The target is a polymerase beta nucleotidyltransferase domain-containing protein from Bacteroidota: MILSTEHIKQVIVNFFTDKPVKKVWLFGSYARGEADENSDVDVLVDIDYTKPIGWEYFSWNDELSDRLKKKVDIVSAGWENKFVKPFIDKDKYIIYER

The starting binder is a nanobody, numbered sequentially along its chain: QVQLVESGGGLVQPGGSLRLSCAASGFTLSDYYASWVRQAPGEGFEWVSSIIGEGLTWDGDSAKGRFTTSRDDAKNTLYLQMSNLQPEDTGVYYCATQDMSSFSRSGTSWGQGTQVTVSS

The predicted pose of the binder on its target:
């Protein structure tokens, strides 16, 4: 199914409210309004590195994917693949900010 | 090929010290989120500490104040300096790396572990 942007935002906000994250952006086909039934939900997160960064955040992909019933790909801001970063920067918009 | 090899474990008395090493090959360790993780007998994995970027480190509750994580980029090696070891620190210690550029499908790379035993 194709998710609505509002549903994605609501799940993302609820998920990250208690996590050490400063901002979350949506990017990719959902951000461009070009998503189809096979599209992943692409999410960029800005981690608050002044807080403890534990192992648990590497389970966030699976947890969000379960909540959205869609495959979620999380990328950490500052660690974007250099060949992909320009496309992320062109597409992205904020869906959560602390 | 990508490998992580832990070493430096052993048997120590309570209050003792150990320095664990994790040699990485096939990739540049400083490009990854690198962690020490341990598993006590019959228990799940417990996060010990992590290092990222230019040397920012974080410690789990059990490691705070006793363990220091560092990285030698010239040797592509992660270190865990452990002090004031107690029997509760007994377990297998692993180094693990995760790709920060896309971690939904990127598997964690694990070493095979090094045994730390603290007993009198």
């Amino acid at each position: 199914m194709i998710l609505s942007t509002e549903h994605i935002k609501q799940v993302i906000v609820n998920f990250f409210t208690d996590k050490p994250v400063k901002k979350v952006w949506l990017f990719g086909s959902y951000a461009r309004g070009e998503a189809d039934e096979n599209s992943d939900v692409d999410v960029l997160v800005d981690i608050d590195y002044t807080k403890p960064i534990g192992w648990e955040y590497f389970s966030w992909n699976d947890e969000l994917s379960d909540r959205l019933k869609k495959k979620v790909d999380i990328v950490s801001a500052g660690w974007e693949n250099k060949f992909v970063k320009p496309f992320i920067d062109k597409d992205k918009y904020i869906i959560y900010e602390r | 090929q990508v490998q992580l090899v832990e070493s430096g474990g052993g048997l120590v008395q309570p209050g003792g010290s150990l320095r664990l090493s994790c040699a990485a090959s096939g990739f540049t360790l400083s490009d990854y989120y690198a962690s020490w993780v341990r598993q006590a007998p019959g228990e799940g994995f417990e996060w010990v500490s992590s290092i990222i970027g230019e040397g920012l480190t974080w410690d789990g509750d059990s490691a705070k104040g006793r363990f220091t994580t560092s990285r030698d980029d010239a040797k592509n090696t992660l270190y865990l300096q452990m002090s004031n070891l107690q029997p509760e620190d007994t377990g297998v210690y692993y180094c693990a790396t995760q790709d920060m550029s896309s971690f939904s499908r990127s598997g964690t790379s694990w070493g095979q572990g090094t045994q730390v035993t603290v007993s009198s």

The target site combines a loop running through Y49, K51, P52, I53, G54 and W55, a helix bearing Y57, F58, W60, N61 and D62, strand residues I47 and I74 to S76, and loop residues W79 and N81. All structures and binding effects described here come from computer modelling, with nothing measured experimentally.

What happens when the nanobody receives I52→M in CDR2 and M100→I in CDR3? The starting design cannot be placed reliably on the target, so neither residue has known partners. The pair is predicted to weaken binding. The variant has no dependable placement either, leaving no contacts to explain the decline.

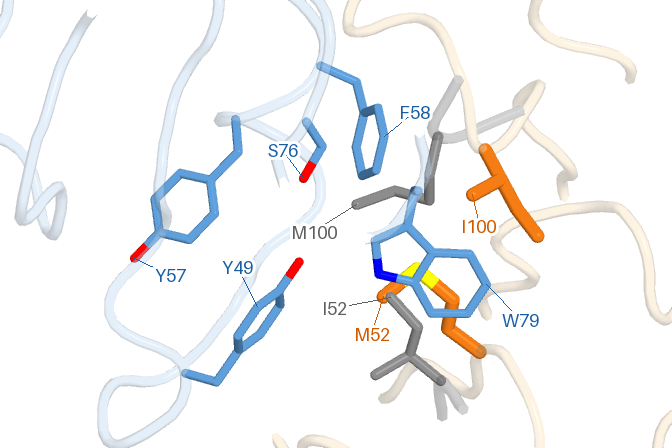
I52→M and M100→I near target Y49, Y57 and W79, with old side chains gray, new ones orange and target residues blue. These views use one predicted model apiece and draw its polar contacts as dashes; the description keeps to bonds found in a majority of the models.

How do S101→D and R105→F, both in CDR3, affect the starting design? Neither original residue has established contacts. Predicted affinity decreases. The loop gains an acid and trades a base for an aromatic ring, but its position remains too uncertain to say which change matters.

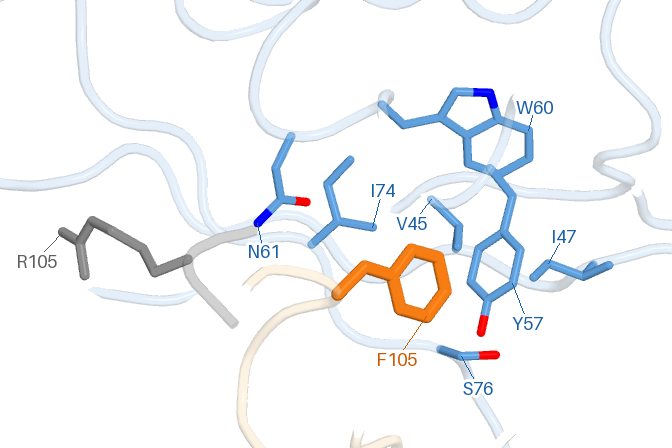
R105→F near target Y57, W60 and I74, with the old binder overlaid on the new pose.

What about replacing neighbouring CDR1 tyrosines, with Y32→R and Y33→L? Their partners in the starting design are unknown. The modelled interface improves, and this variant becomes the best design so far. The nanobody now has a defined position, with L33 against target I53 and Y57 and R32 just grazing target W79. Leucine plausibly suits that hydrophobic patch, although the two effects cannot be separated.

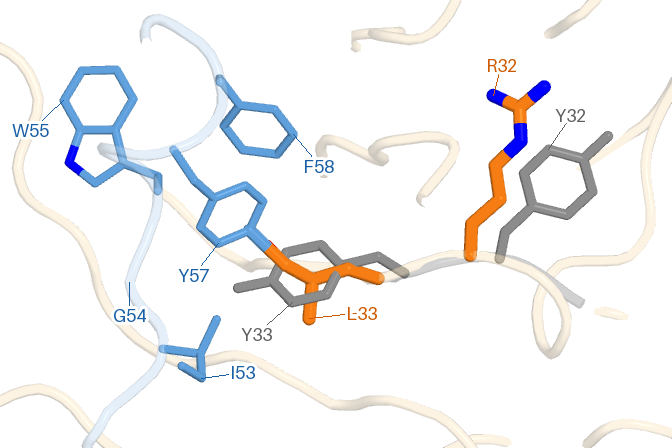
Y32→R and Y33→L near target I53, G54 and Y57.

Building on that, what do L33→I and Q98→W do? L33 lies against target I53 and Y57, while Q98 in CDR3 rests on target F58. The mutations are predicted to destabilize the complex, and both are dropped. The placement becomes uncertain again. Isoleucine branches closer to the backbone and tryptophan is much bulkier than glutamine, so either might fit poorly.

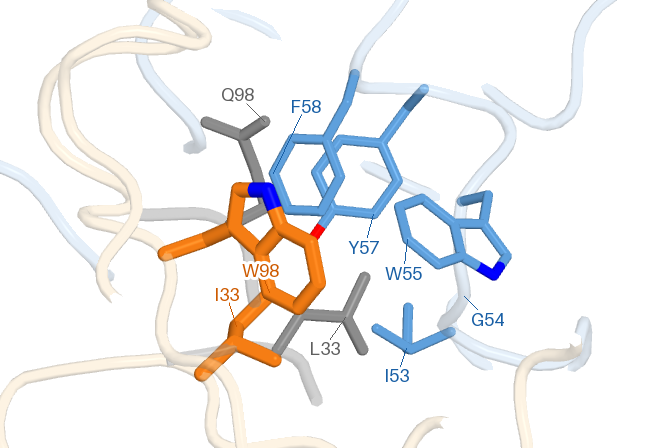
L33→I and Q98→W near target I53, Y57 and F58.

How does the nanobody respond to I52→V and A96→G? I52 contacts target Y49 and W79, and A96 contacts target F58. Predicted affinity increases greatly, making this the best design so far, with R32, L33, V52 and G96 carried forward.

V52 keeps only target Y49, and G96 brushes target Y57 and F58. Nanobody S35 gains hydrogen bonds to target Y57 and the G54 backbone, and nanobody S50 also bonds to that backbone. Nanobody W47 loses its packing with target P52, as does F103 with target N61. Trimming the side chains may let the surfaces settle into a better fit, though neither mutation can be credited alone.

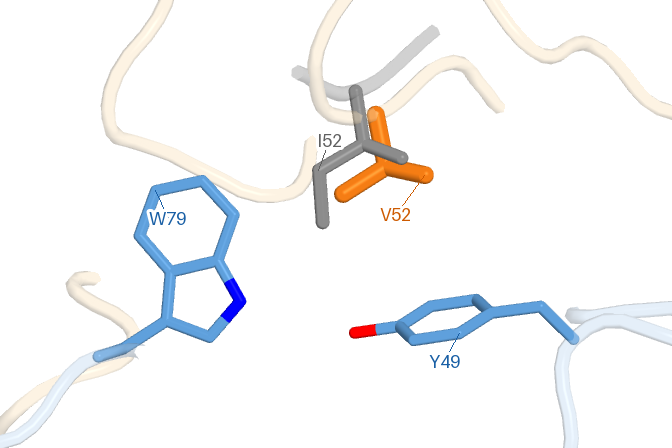
I52→V beside target Y49 and W79.

What follows from S101→D with F103→I? S101 lightly touches target I74, V75, W79 and N81. F103 nestles among target Y57, W60 and I74, and its backbone hydrogen-bonds to target N61 and the I74 backbone. The modelled interface deteriorates sharply, and no reliable pose survives. Losing the ring may leave a hydrophobic pocket underfilled, while aspartate brings charge to a largely nonpolar surface.

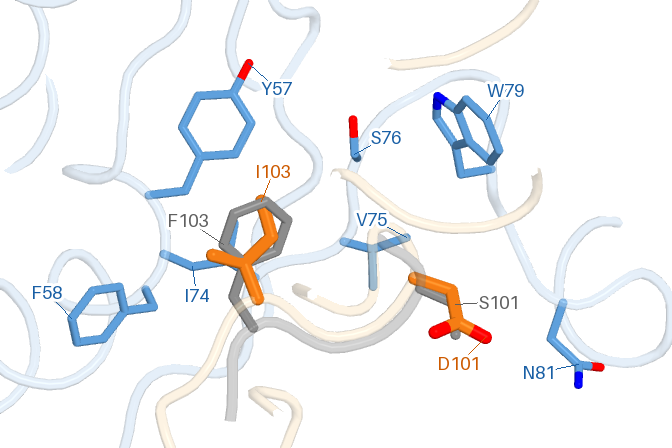
S101→D and F103→I near target Y57, I74, V75 and W79.

And D31→G together with F103→Y? D31 in CDR1 only skims target W79, whereas F103 sits among target Y57, W60 and I74. This variant is predicted to weaken binding. G31 still skims target W79, but Y103 moves to target F27 and V84, without the former backbone bonds. New packing of nanobody S35 with target F58 and V52 with target W79 does not compensate. The original pocket may have no room for a hydroxyl.

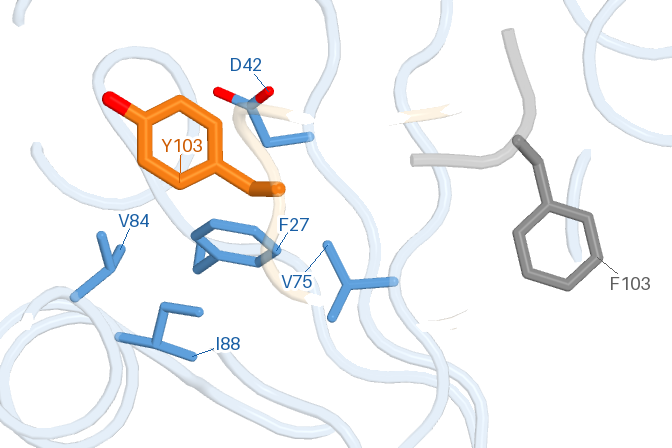
F103→Y near target F27 and V84, with the old binder overlaid on the new pose.

What is the effect of S35→D and G53→P? Nanobody S35 hydrogen-bonds to target G54 and Y57, and nanobody G53 makes marginal contact with target W79. Predicted affinity falls steeply, and the nanobody can no longer be placed with confidence. Aspartate could be costly to bury beside a backbone carbonyl, and proline may forbid a CDR2 shape that glycine allows.

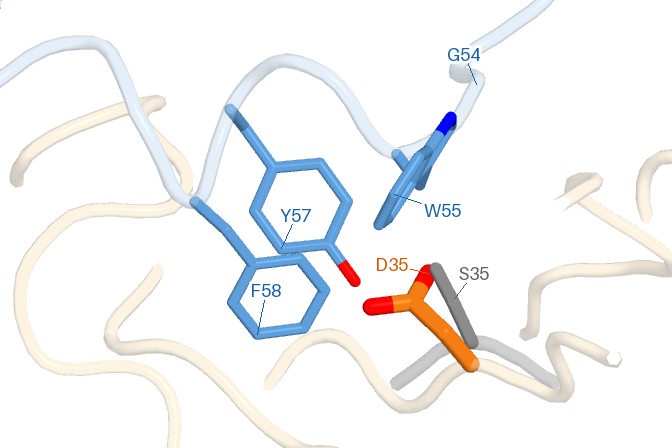
S35→D near target G54 and Y57, with the variant overlaid on the earlier pose.

Where do M100→V and S101→Y lead? M100 lies against target S76 and W79 and forms a backbone-to-backbone hydrogen bond with S76. S101 grazes target I74, V75, W79 and N81. The pair is predicted to destabilize the complex severely, and the pose becomes unresolved. Valine lacks methionine's reach, and tyrosine may crowd the place where CDR3 meets the target strand.

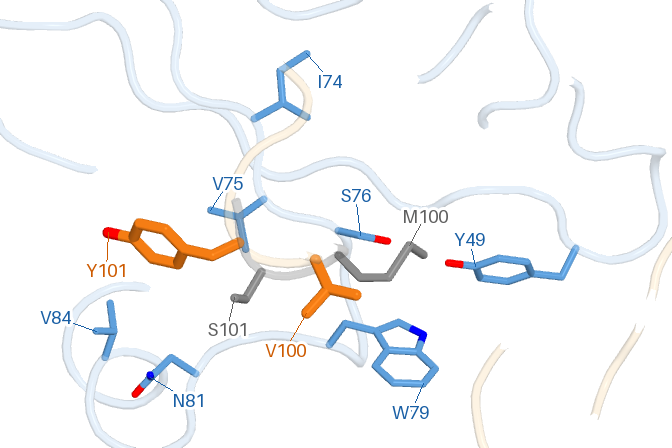
M100→V and S101→Y near target V75, S76 and W79.

How does the design fare with A34→H and Q98→L? A34 is in faint contact with target Y57, and Q98 leans on target Y57 and F58. Predicted affinity is essentially unchanged, so the best design so far stays. H34 finds no steady partner, while L98 keeps both rings, suggesting that glutamine's amide is dispensable.

Nanobody S35 exchanges its hydrogen bonds for packing with target F58, V52 shifts from target Y49 to W79, and D31 settles against target W79. The S35 bonds therefore appear replaceable.

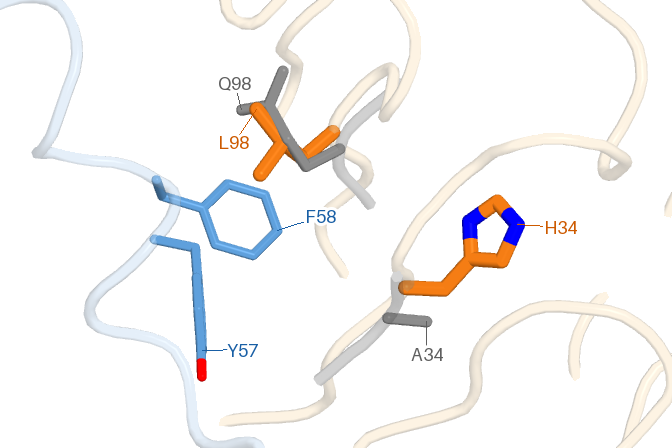
A34→H and Q98→L near target Y57 and F58.

What if W58→F in CDR2 accompanies F103→Y? Nanobody W58 covers target Y49, P52 and I53 and hydrogen-bonds to the target K51 backbone, while F103 occupies its pocket by target W60. The modelled interface deteriorates markedly. The new phenylalanine still meets the loop but, lacking a ring nitrogen, loses the bond. Y103 has no steady contact, and nanobody S35 and S50 lose their bonds to target G54. The drop exceeds that of the earlier Y103 variant, hinting that tryptophan matters too.

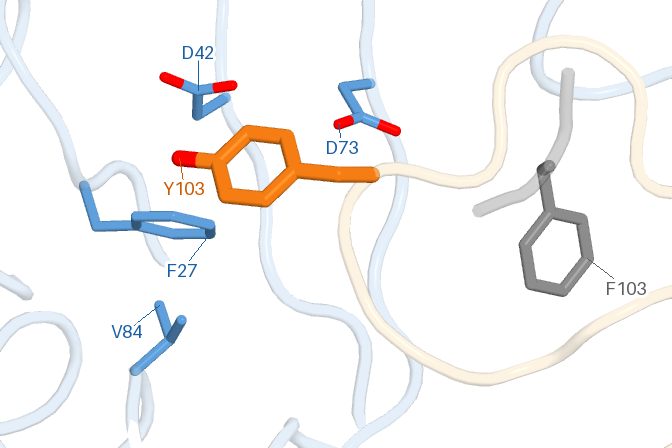
F103→Y near target F27, D42 and V84, with the old binder overlaid on the new pose.

What comes of changing two serines, S35→M and S50→D? S35 hydrogen-bonds to target G54 and Y57, and S50 to the backbone of target I53 and G54. These mutations are predicted to weaken binding substantially, and no trustworthy pose emerges. Space beside this target loop is probably too tight for methionine, too unwelcoming to a charge, or both.

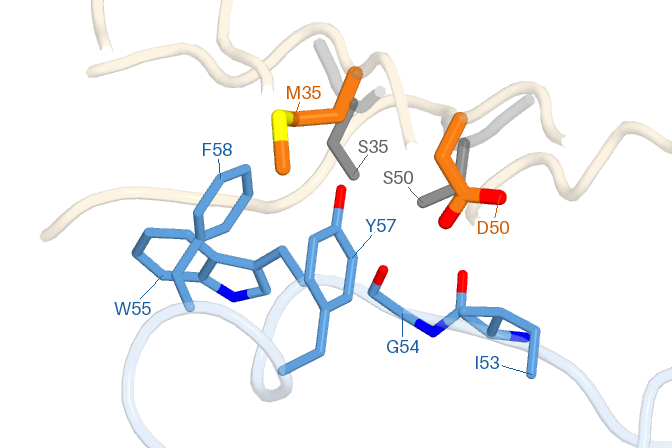
S35→M and S50→D near target I53, G54 and Y57, with the variant overlaid on the earlier pose.

What happens on restoring starting residues with L33→Y and G96→A? L33 contacts target I53 and Y57, and G96 brushes target Y57 and F58. Predicted affinity decreases greatly. Y33 actually touches more, adding target F58 and hydrogen bonds to the target I53 and G54 backbone, while A96 only grazes target F58. However, nanobody S35 loses its bonds and nanobody F45 leaves target W55. The extra bulk may prop the surfaces apart.

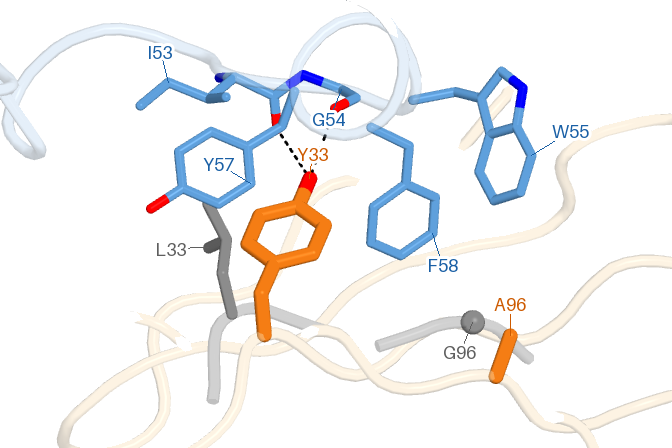
L33→Y and G96→A near target I53, G54, Y57 and F58.

How do A34→Y and S101→T play out? Both original residues make only light contact, A34 with target Y57 and S101 around target V75 and W79. The variant is predicted to destabilize the complex considerably and has no dependable placement. Histidine was tolerated at 34 alongside L98, so mere enlargement there is an incomplete explanation. Tyrosine may exceed the available room, or threonine's branch may disturb CDR3.

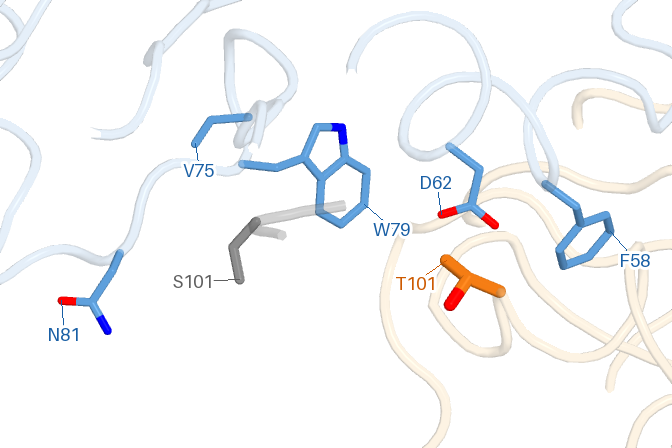
S101→T near target V75, W79 and N81, with the variant overlaid on the earlier pose.

What do G96→D and Q98→N bring? Both original residues face target Y57 and F58, the glycine only just reaching them. The modelled interface deteriorates badly, leaving the pose undefined. Aspartate probably forces bulk and charge against the rings, and the shorter asparagine offers them less nonpolar surface.

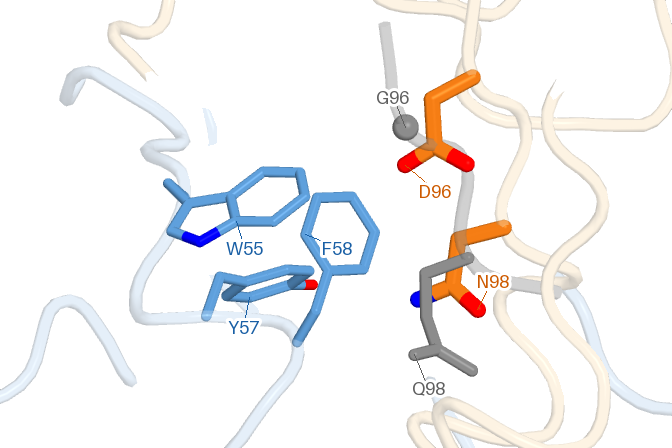
G96→D and Q98→N near target W55, Y57 and F58.

What about Q98→V with F103→L? Q98 rests on target Y57 and F58, and F103 lies among target Y57, W60 and I74. A large decrease in affinity is predicted. V98 retains both partners, but L103 relocates to target V84 without the former backbone bonds, and nanobody S35 loses its hydrogen bonds. Position 103 is the likelier cause, suggesting that hydrophobicity alone cannot replace phenylalanine's shape.

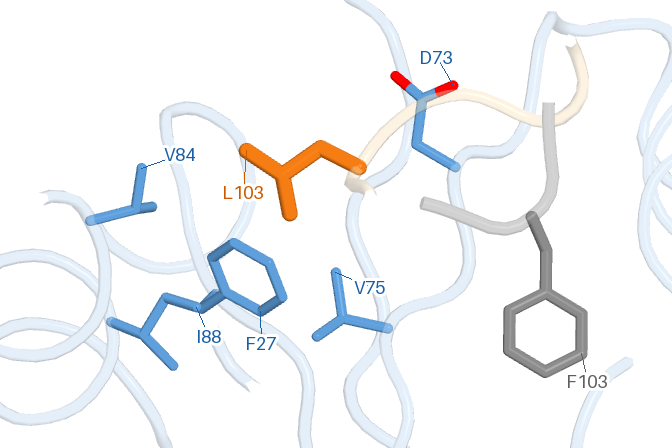
F103→L near target V75 and V84, with the old binder overlaid on the new pose.

How does the interface take L33→M and S35→I? L33 sits against target I53 and Y57, and S35 hydrogen-bonds to target G54 and Y57. The pair is predicted to weaken binding greatly. M33 adds target F58 to its contacts, and I35 presses against target W55 and F58. Yet the S35 bonds vanish, along with that from nanobody S50 to target G54. Larger hydrophobic groups may displace the target loop from its seat.

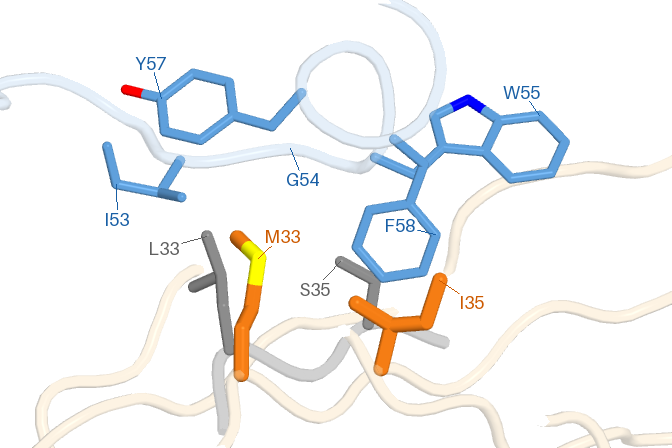
L33→M and S35→I near target I53, G54, W55 and F58.

What results from L33→Y with V52→I? L33 touches target I53 and Y57, and V52 touches target Y49. Predicted affinity drops sharply. Y33 meets target I53, G54 and F58 and bonds to the G54 backbone, while I52 adds target W79. Nanobody S35 loses its hydrogen bonds, and S50 loses its bond to target G54. As before, tyrosine may intrude where the serines would sit, though isoleucine could share the blame.

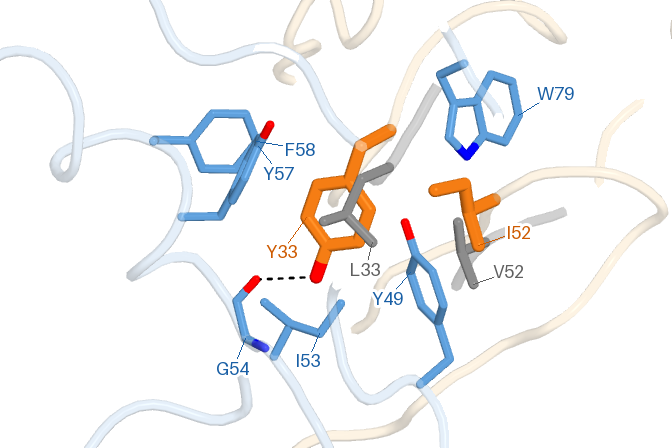
L33→Y and V52→I near target Y49, I53, G54 and W79.

The best design overall carries Y32→R, Y33→L, I52→V and A96→G. It is predicted to bind far better than the start, with moderate confidence in the modelled interface: QVQLVESGGGLVQPGGSLRLSCAASGFTLSDRLASWVRQAPGEGFEWVSSIVGEGLTWDGDSAKGRFTTSRDDAKNTLYLQMSNLQPEDTGVYYCGTQDMSSFSRSGTSWGQGTQVTVSS

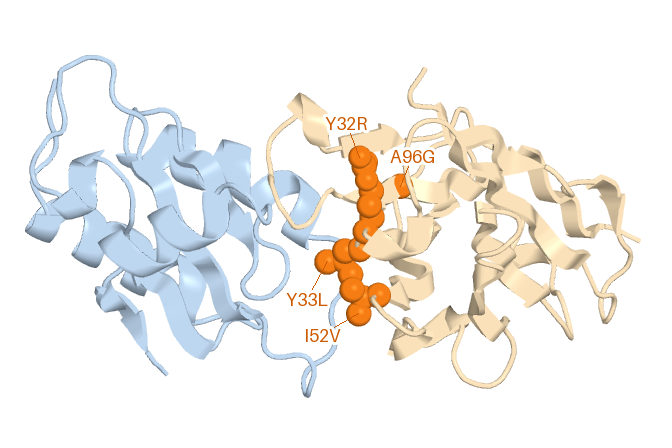
The final complex, with the target pale blue, the nanobody pale orange and side chains that differ from the start as orange spheres.

So what does this target want from a binder? The predictions favor hydrophobic cover for its exposed rings. Nanobody V37, F45, W47 and W110 surround target W55, while L33 meets target I53 and Y57. Position 98 faces target Y57 and F58 and appears to accept glutamine or leucine. Nanobody V52, L56 and W58 gather around target Y49, with the tryptophan also bonding to the target K51 backbone.

In CDR3, the predictions favor phenylalanine at 103 against target Y57, W60 and I74, and methionine at 100 against target S76 and W79, both with backbone hydrogen bonds to the strand. Nanobody R105 adds a salt bridge to target D62.

Between these anchors, small residues are favored: serine at nanobody 35, 50 and 101, and glycine at 96. Since mutations came in pairs, these preferences are inferences. They argue against acids at those small positions, tyrosine at 33, replacing F103, and adding bulk merely to gain contacts.